The target was a DUF6870 domain-containing protein from Clostridia, possibly just one domain of it. The site lay at its N-terminus, where two short, largely acidic helical stretches flank a loop.

Target sequence: MMTAEEMKAVDIRTVNRDELVDIRDVVIDQDAPKEEKIKSFMRQIRNPYCFKVGNVVVKTTFADTDATLDDRLEHYLRNK

Starting antibody Fv: VH: QVQLVQSGGGLVKPGGSLRLSCAASGFTLSSHLMSWIRQAPGKGLEWVSDIGQDDGDTEYADFVKGRLTISRDNVKNSMYLHMNSLRVEDTAVYYCARINQFDSVWGQGTLVTVSA VL: EIVMTQSPGTLSLSPGETATLSCRASQMVNKHYLAWYQQRRGQAPRLLIYGASRRMTDTPDRFRGSGSGTDFILTISRLEPEDFAVYYCQYNHGGPITFGQGTKLEIK

A model of the two together, with the target as the first chain:
């Protein structure tokens, strides 16, 4: 199981793209409480710092905090 | 059963040319950065070239620029090392490899001998 | 360019002993991109340890990696006959793949 630091350190240049989750395949129950939406998202996405949108690899680069991840999750979940 | 199977190689005279082949099975070669690594007899491992995912950006070690060219055929799921203007110091076993942060897959190696 | 320097060049030991192999980077590196490979005679290299200390699933627990910054260590406890091989450290981030020059672990 990868730690948060290992997930953040994934190298976009060498990452195995076949093992990345396409965020378009993530299914969120619109009626679930926010906490359950977050748990479901985190289980499905595997690495929230490096995933795909279609054929495009997205890598989040953070200097120091999970706060930016929380902001992105809140925005994503609002639109679900 | 992820696998890289190499072919090509052999004996050539200085100034000669060869094409090394590396066929992938069990994974899509264009989804990964792929590398050529060489090893002269009795010596260590030396990076030669990379070809990147998707559009296939290439990089080369300084000692081979202008003489060796890496390429990829996505239909055949294979990559190649085109070797020109070969020198005696290019004598080595050449490995194709998929090297990422958490895993690596290596071909069996192909010997290239450059001798007068 | 990051240069990986291994020491010793050759280490002569007997089965059952403990080997300590050193790898030094020319500048500070991120340990998450530091790896150790084993190469037995006549074979392709095999990844043993990634992220400086994480063993591959087929790597015996007698292999232990440690270190950060510029100094990294591979320790092999209770040496088995199959452990006598050449070992390489590798760094792969932000530039070309670089290997150390190798440490040959040979039977005394």
């Amino acid at each position: 199981m990868m730690t948060a630091e290992e997930m953040k350190a994934v190298d976009i240049r060498t990452v195995n793209r076949d093992e990345l989750v396409d965020i378009r395949d993530v299914v969120i129950d619109q009626d679930a409480p926010k906490e359950e939406k977050i748990k479901s998202f985190m289980r499905q996405i595997r690495n929230p710092y490096c995933f795909k949108v279609g054929n495009v690899v997205v890598k989040t680069t953070f200097a120091d905090t999970d706060a930016t991840l929380d902001d992105r999750l809140e925005h994503y979940l609002r639109n679900k | 059963q992820v696998q890289l199977v190499q072919s090509g190689g052999g004996l050539v005279k200085p100034g000669g040319s060869l094409r090394l082949s590396c066929a992938a099975s069990g994974f899509t070669l264009s989804s990964h950065l792929m590398s050529w690594i060489r090893q002269a007899p009795g010596k260590g491992l030396e990076w030669v070239s990379d070809i990147g995912q998707d559009d296939g950006d290439t990089e080369y070690a300084d000692f081979v620029k202008g003489r060796l060219t890496i390429s990829r055929d996505n239909v055949k799921n294979s990559m190649y090392l085109h070797m020109n203007s070969l020198r005696v110091e290019d004598t080595a076993v050449y490995y194709c490899a998929r090297i990422n942060q958490f895993d690596s897959v290596w071909g069996q190696g192909t010997l290239v001998t450059v001798s007068a | 360019e990051i240069v990986m320097t291994q020491s010793p060049g050759t280490l002569s030991l007997s089965p059952g002993e403990t080997a300590t192999l050193s790898c030094r980077a020319s500048q500070m590196v991120n340990k998450h991109y530091l790896a150790w490979y084993q190469q037995r005679r006549g074979q392709a290299p095999r990844l043993l340890i990634y992220g400086a200390s994480r063993r591959m699933t087929d790597t015996p627990d007698r292999f232990r990696g440690s270190g950060s910054g510029t100094d990294f260590i591979l320790t092999i406890s209770r040496l088995e006959p199959e452990d006598f091989a050449v070992y390489y450290c590798q760094y792969n981030h932000g530039g070309p793949i670089t290997f150390g020059q190798g440490t040959k672990l040979e039977i005394k």

Every structure and binding outcome here came from computation, with nothing measured experimentally. Numbering is sequential along each chain, not an antibody scheme. Binder residues carry VH or VL; all others are the target's.

In the starting model, VH Asp50, VH Asp54 and VL Arg54 formed salt bridges with Arg13, Arg17 and Glu6, respectively. CDR-H1 lay against Arg13, Asn16 and Asp18, CDR-L1 covered Ala9, and CDR-H3 reached Met2.

The first variant combined VH Gln53Tyr with VH Phe102Leu, and predicted affinity increased. In CDR-H2, the glutamine had only rested against Arg17. The tyrosine lay against both Arg13 and Arg17 and hydrogen-bonded to the backbone of Ile12, Arg13 and Val15, which probably outweighed the loss of the VH Asp54 salt bridge. The leucine kept Met2 but gave up Val10. This became the parent sequence.

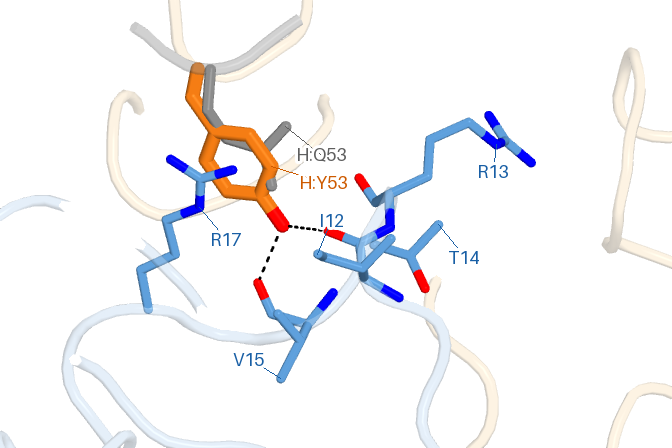
VH Gln53Tyr is shown with the old side chain gray, the new one orange, and target Ile12 to Val15 and Arg17 blue. Here and below, any dashes link polar atoms that lie close in one sampled model; the discussion ignores those that don't recur across predictions.

With VH Asp50Ala and VL Arg54Met, predicted affinity decreased sharply. The parent's aspartate paired with Arg13, while its arginine paired with Glu6 and bonded to the Met1 backbone. Removing both charges was the likely cause, though the variant could not be placed reliably.

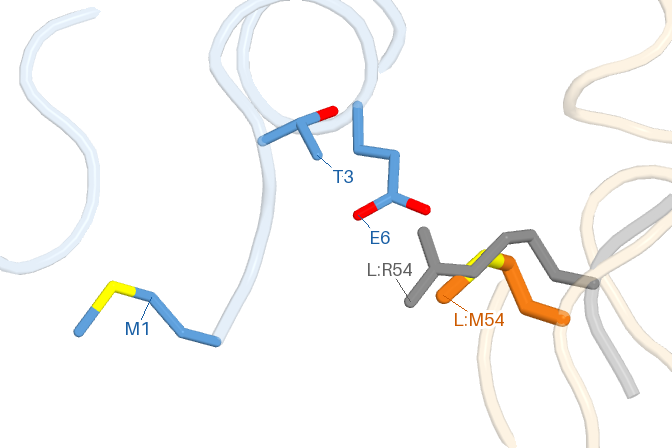
VL Arg54Met appears beside target Met1, Thr3 and Glu6.

VH Leu33Tyr, VH Asp50Tyr and VL Gly95Ala together decreased predicted affinity. All three original residues bordered Arg13, so two new rings may have crowded it while removing its charge partner. No dependable model was available to check this.

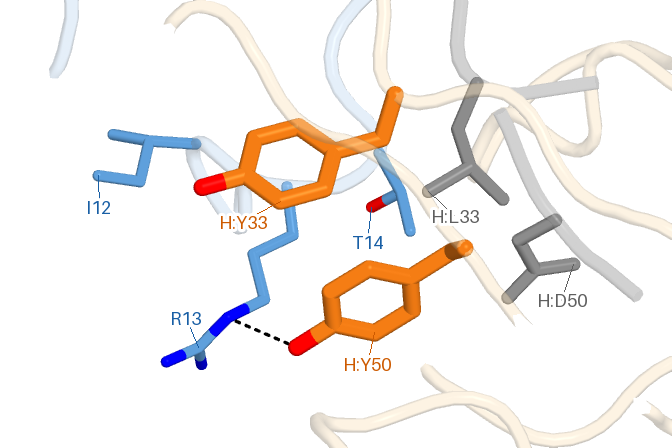
VH Leu33Tyr and VH Asp50Tyr are drawn with target Ile12, Arg13 and Thr14.

Pairing VH Tyr53Trp with VL Tyr50Gln lowered predicted affinity. The VL framework tyrosine had only grazed Glu6, whereas VH Tyr53 was bonded into the target loop. I suspect the bulkier tryptophan, lacking a hydroxyl, could not reproduce those bonds, but its placement was uncertain.

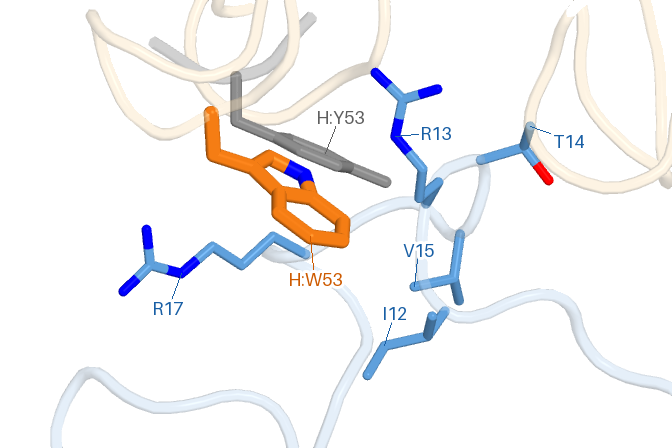
VH Tyr53Trp is shown with target Ile12 to Val15 and Arg17.

VH Leu102Phe plus VL Gly95Arg left predicted affinity essentially unchanged. The restored phenylalanine regained Val10, the arginine found no lasting partner, and VH His32 lost its hydrogen bond to Asn16. This suggested that VH Tyr53 had driven the earlier gain, although the second swap blurred the comparison. The parent sequence stayed.

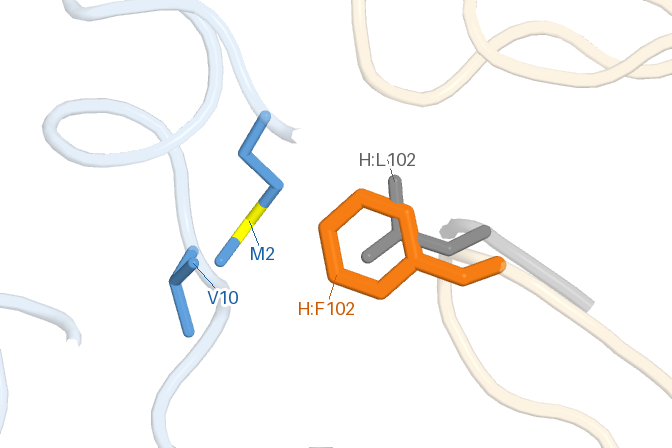
VH Leu102Phe appears with target Met2 and Val10.

Next came VH Leu33Val and VL Arg54Trp, with a large decrease in predicted affinity and no trustworthy geometry. Valine has less reach toward Arg13 and Thr14 than leucine, and tryptophan cannot form a salt bridge with Glu6. Either could have contributed.

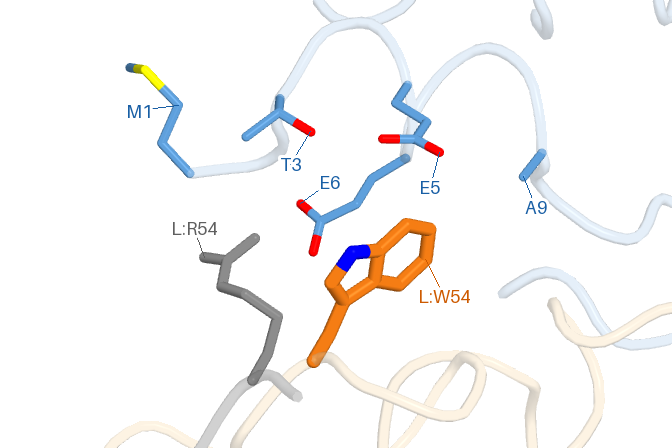
VL Arg54Trp is drawn near target Met1, Thr3, Glu5, Glu6 and Ala9.

When VH Ser31Asp accompanied VL Asn92Trp, predicted affinity fell steeply. The serine had hydrogen-bonded to Asp18, so an aspartate there would plausibly be repelled. Tryptophan also added bulk where the asparagine had just brushed Asp11 and Thr14. The complex was too uncertain to separate these effects.

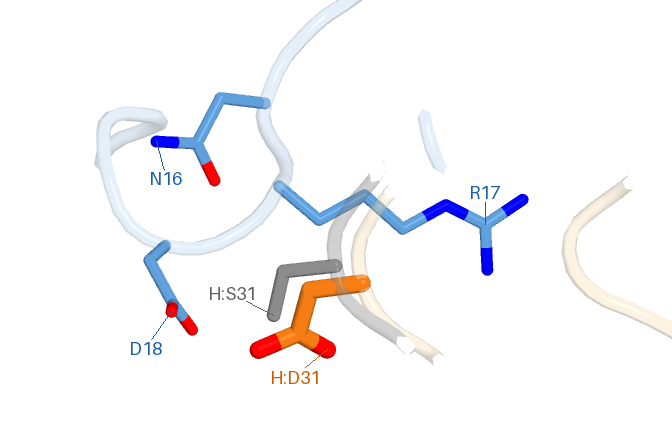
VH Ser31Asp is shown beside target Asn16, Arg17 and Asp18.

The variant carrying VH Ser31Asn and VL Tyr33Asn showed a marked decrease in predicted affinity. The tyrosine had covered Ala9 and bonded to its backbone, which a short asparagine might not reach. The VH swap altered a partner of Asp18, and without a reliable model neither could be singled out.

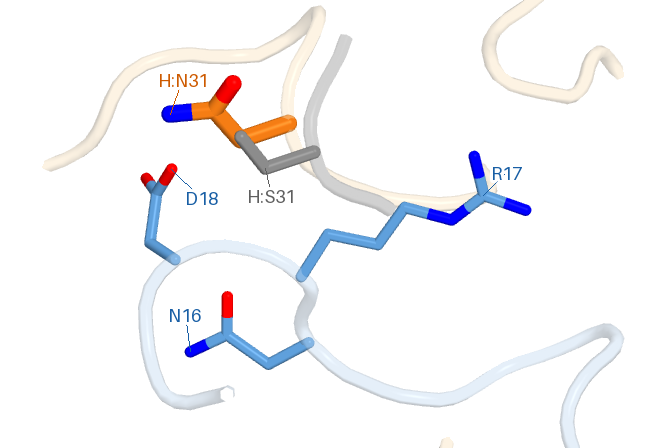
VH Ser31Asn, laid onto the parent's pose, appears with target Asn16, Arg17 and Asp18.

Combining VH Ser31Arg, VL Tyr33Phe and VL Gly95Leu greatly decreased predicted affinity. Arginine might seem a natural partner for Asp18, but it is far longer than serine. Phenylalanine lacked the hydroxyl that presumably bonded to Ala9, and leucine added bulk beside Arg13. With the binding mode unresolved, these remained possibilities.

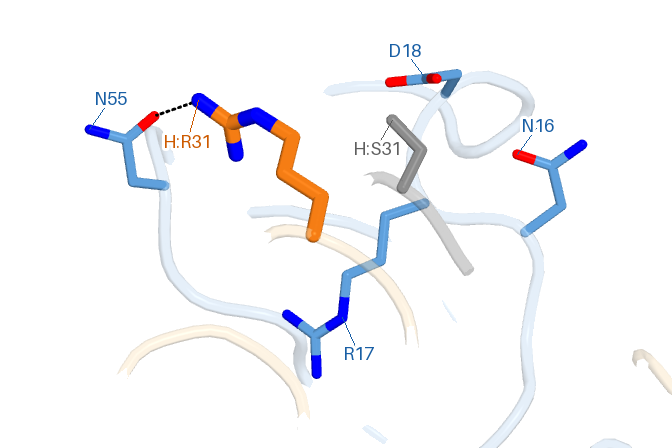
VH Ser31Arg is drawn with target Asn16, Arg17, Asp18 and Asn55.

For VL Tyr33Asn with VL Gly95Leu, the decrease in predicted affinity was again large, and no clear arrangement emerged. VH was untouched this time, so the VL swaps were enough, perhaps by uncovering Ala9, crowding Arg13, or both.

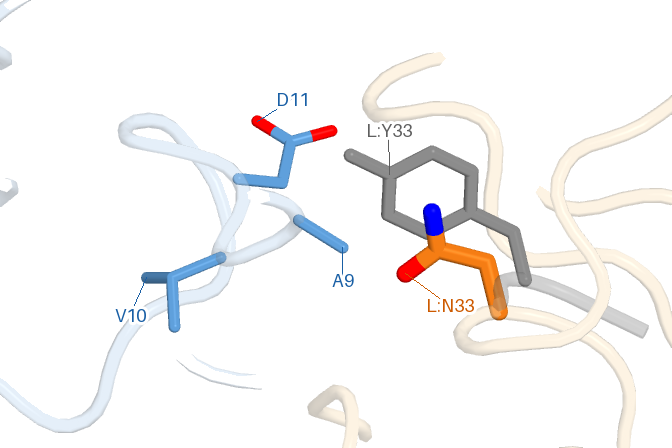
VL Tyr33Asn appears beside target Ala9, Val10 and Asp11.

Replacing two histidines, through VH His32Asn and VL His32Tyr, increased predicted affinity. The asparagine preserved the hydrogen bond and packing with Asn16. The tyrosine lay across Glu5, Glu6 and Ala9, where the parent's histidine had met only Glu5 and Ala9, and this broader cover of the helix may have helped. VH Thr28 also gained a bond to Asp18, and VL Arg54 settled against Glu6. Both swaps entered the parent sequence.

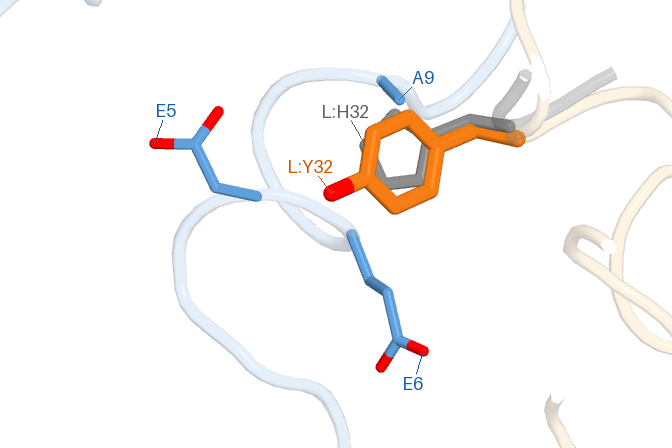
VL His32Tyr is shown with target Glu5, Glu6 and Ala9.

On that background, VH Ser31Tyr, VH Asn32His and VL Arg54Pro decreased predicted affinity severely. Proline could not replace the arginine's bonds to Met1 and Glu6 and might have distorted CDR-L2, while tyrosine put a large ring beside Asp18. The histidine restored an earlier partner of Asn16. The new contacts could not be assigned.

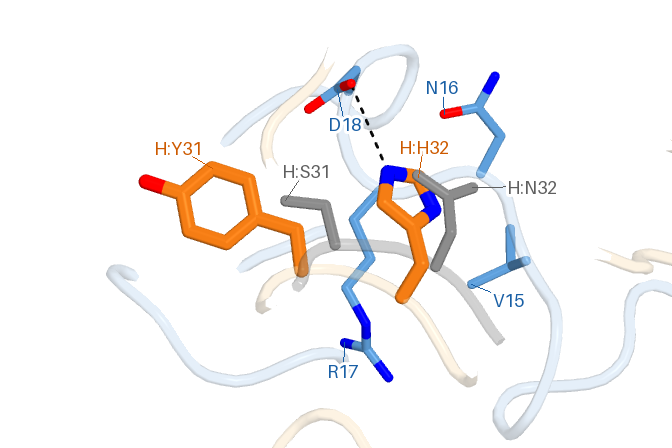
VH Ser31Tyr and VH Asn32His are drawn with target Val15 to Asp18.

VH Ser31Asp, VH Leu33Ile and VH Asn100Gln produced a steep decrease in predicted affinity, with no credible placement. Repulsion from Asp18 was again a candidate, but the other swaps reshaped side chains that had rested against Arg13 and Thr14.

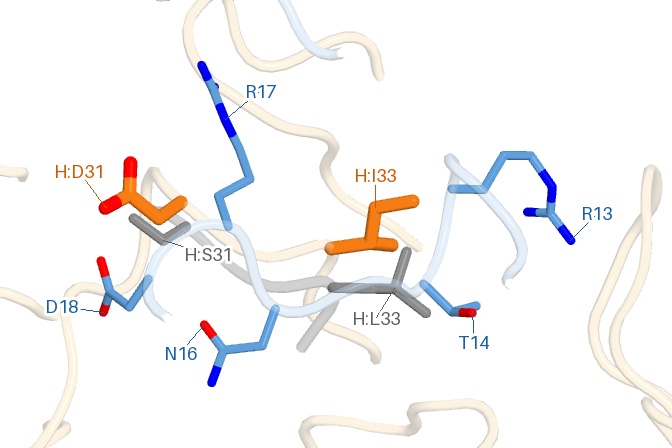
VH Ser31Asp and VH Leu33Ile appear with target Arg13, Thr14 and Asn16 to Asp18.

With VH Ser31Asn, VH Leu33Phe and VL Tyr33His, predicted affinity increased. The asparagine retained serine's hydrogen bonds and added packing against Arg17 and Asp18. Phenylalanine reached Thr14 as well as Arg13, and histidine kept the bond to the Ala9 backbone without tyrosine's packing. VH Gln101 gained a bond to the Glu6 backbone, while the VH Asp50 salt bridge, a VH Thr28 bond to Asp18 and the VH Asn100 contact with Thr14 disappeared. All three swaps joined the parent sequence. Since VH Asn31 was accommodated here, its earlier poor showing probably owed more to VL Tyr33Asn.

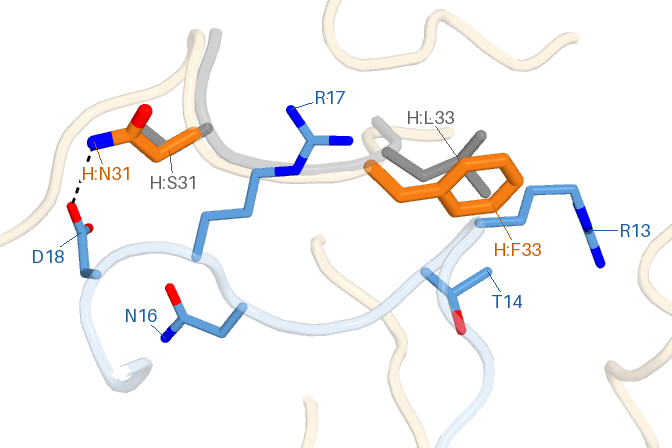
VH Ser31Asn and VH Leu33Phe are shown with target Arg13, Thr14 and Asn16 to Asp18.

After VH Phe33Gly and VL Asn92Gln, predicted affinity decreased. Glycine left only a trace of the ring's contact with Thr14, and glutamine lost the hydrogen bond that asparagine now made to Arg13. Bonds from VL His93 to Asp11 and VL Gly95 to Arg13 also went. New contacts from VH Tyr53 and VH Gln101 apparently could not offset the looser hold on the loop.

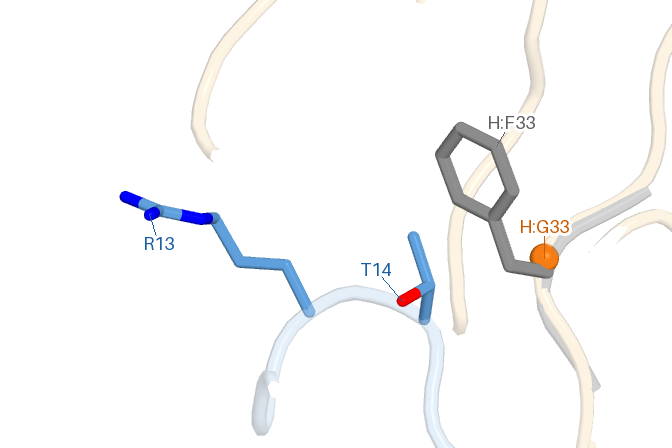
VH Phe33Gly is drawn beside target Arg13 and Thr14.

Introducing VH Leu102Phe and VL His93Tyr held predicted affinity about level. Phenylalanine touched Glu6 in addition to Met2, tyrosine stayed against Asp11 but lost the hydrogen bond, and VH Asn32 gained one to Asp18. Gains and losses may have cancelled, and neither swap was kept.

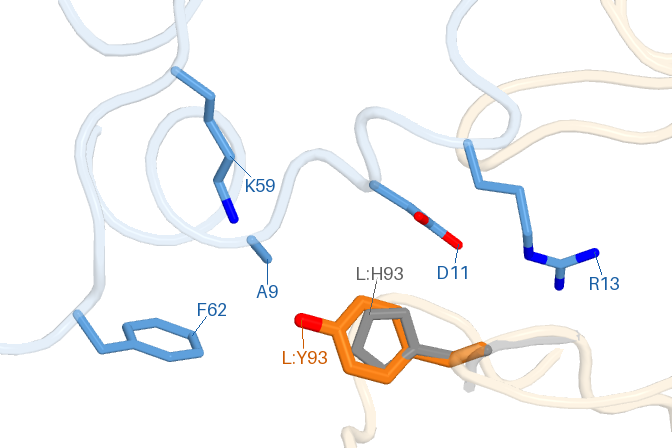
VL His93Tyr appears with target Ala9, Asp11, Arg13, Lys59 and Phe62.

VH Leu102Asn, VL Tyr32Trp and VL Gly95Pro brought a decrease in predicted affinity. Tryptophan covered the same helical residues as tyrosine, but the polar asparagine let go of Met2. Proline touched Arg13 without glycine's backbone hydrogen bond. VH Tyr53 also lost Arg13 and VH Phe33 lost Thr14, which seemingly outweighed new CDR-H3 contacts with Val10 and Thr14.

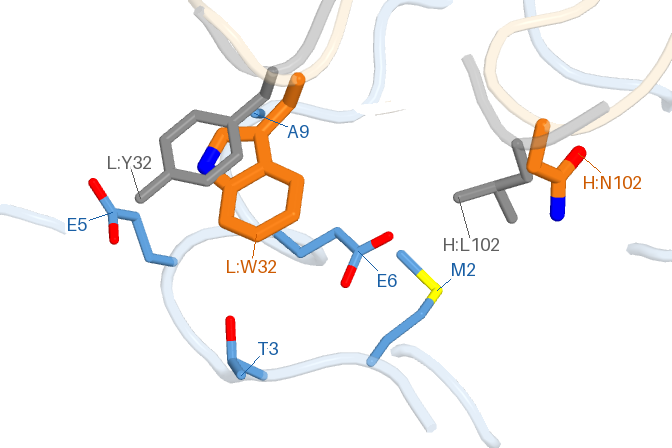
VL Tyr32Trp and VH Leu102Asn are shown with target Met2, Thr3, Glu5, Glu6 and Ala9.

Under VL Tyr32Leu and VL Gly95Thr, predicted affinity decreased. Leucine still met Glu5, Glu6 and Ala9, whereas threonine made no persistent contact. The lost backbone bond to Arg13 was the visible explanation, though leucine may also have covered the helix less well than a ring.

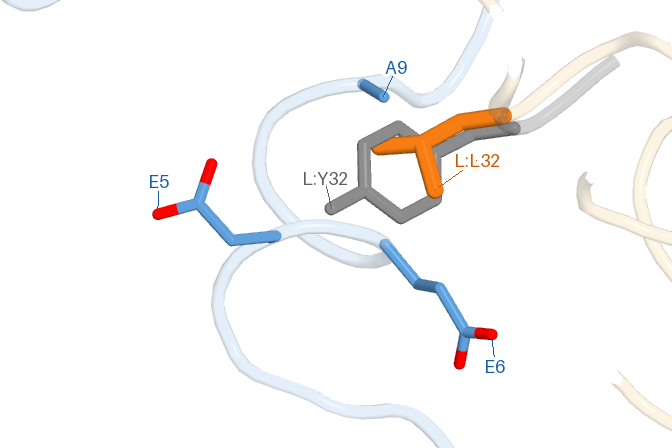
VL Tyr32Leu is drawn with target Glu5, Glu6 and Ala9.

The best design therefore carried VH Ser31Asn, VH His32Asn, VH Leu33Phe, VH Gln53Tyr, VH Phe102Leu, VL His32Tyr and VL Tyr33His. Its predicted affinity was far above that of the start, and its interface was modelled with moderate confidence.

Final sequence: VH: QVQLVQSGGGLVKPGGSLRLSCAASGFTLSNNFMSWIRQAPGKGLEWVSDIGYDDGDTEYADFVKGRLTISRDNVKNSMYLHMNSLRVEDTAVYYCARINQLDSVWGQGTLVTVSA VL: EIVMTQSPGTLSLSPGETATLSCRASQMVNKYHLAWYQQRRGQAPRLLIYGASRRMTDTPDRFRGSGSGTDFILTISRLEPEDFAVYYCQYNHGGPITFGQGTKLEIK

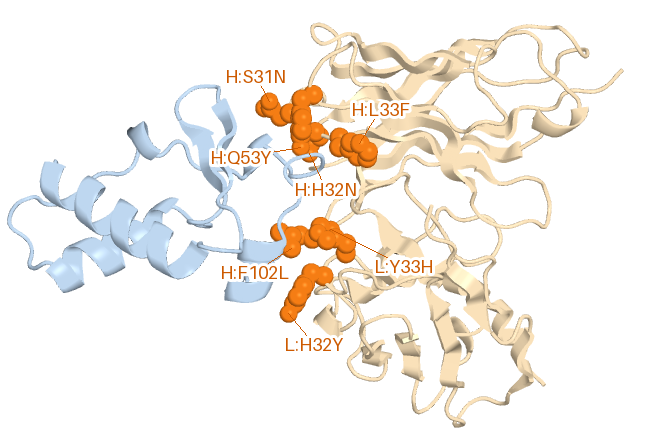
The whole final complex is shown with the target pale blue, the binder pale orange, and side chains differing from the start as orange spheres.

Because swaps always came in groups, the preferences at single positions are inferences. The predictions favored a binder that enclosed the Arg13 loop, with tyrosine at VH 53 bonding to its backbone and phenylalanine at VH 33 against Arg13 and Thr14. VL Asn92 and VL Gly95 supplied hydrogen bonds to Arg13. Along Asn16 to Asp18, compact, neutral hydrogen-bonding residues suited VH 31 and VH 32.

Toward the N-terminus, they favored arginine at VL 54 for Met1 and Glu6, tyrosine at VL 32 across the helix, and a hydrogen-bonding ring, histidine or tyrosine, at VL 33 for the Ala9 backbone. Either leucine or phenylalanine at VH 102 served Met2.

They disfavored variants that removed VL Arg54, put a charged or bulky residue at VH 31, or shortened VL 33 to asparagine. Replacing VH Asp50 also accompanied losses, although its salt bridge was absent from the best design, and no variant with a side chain at VL 95 increased predicted affinity.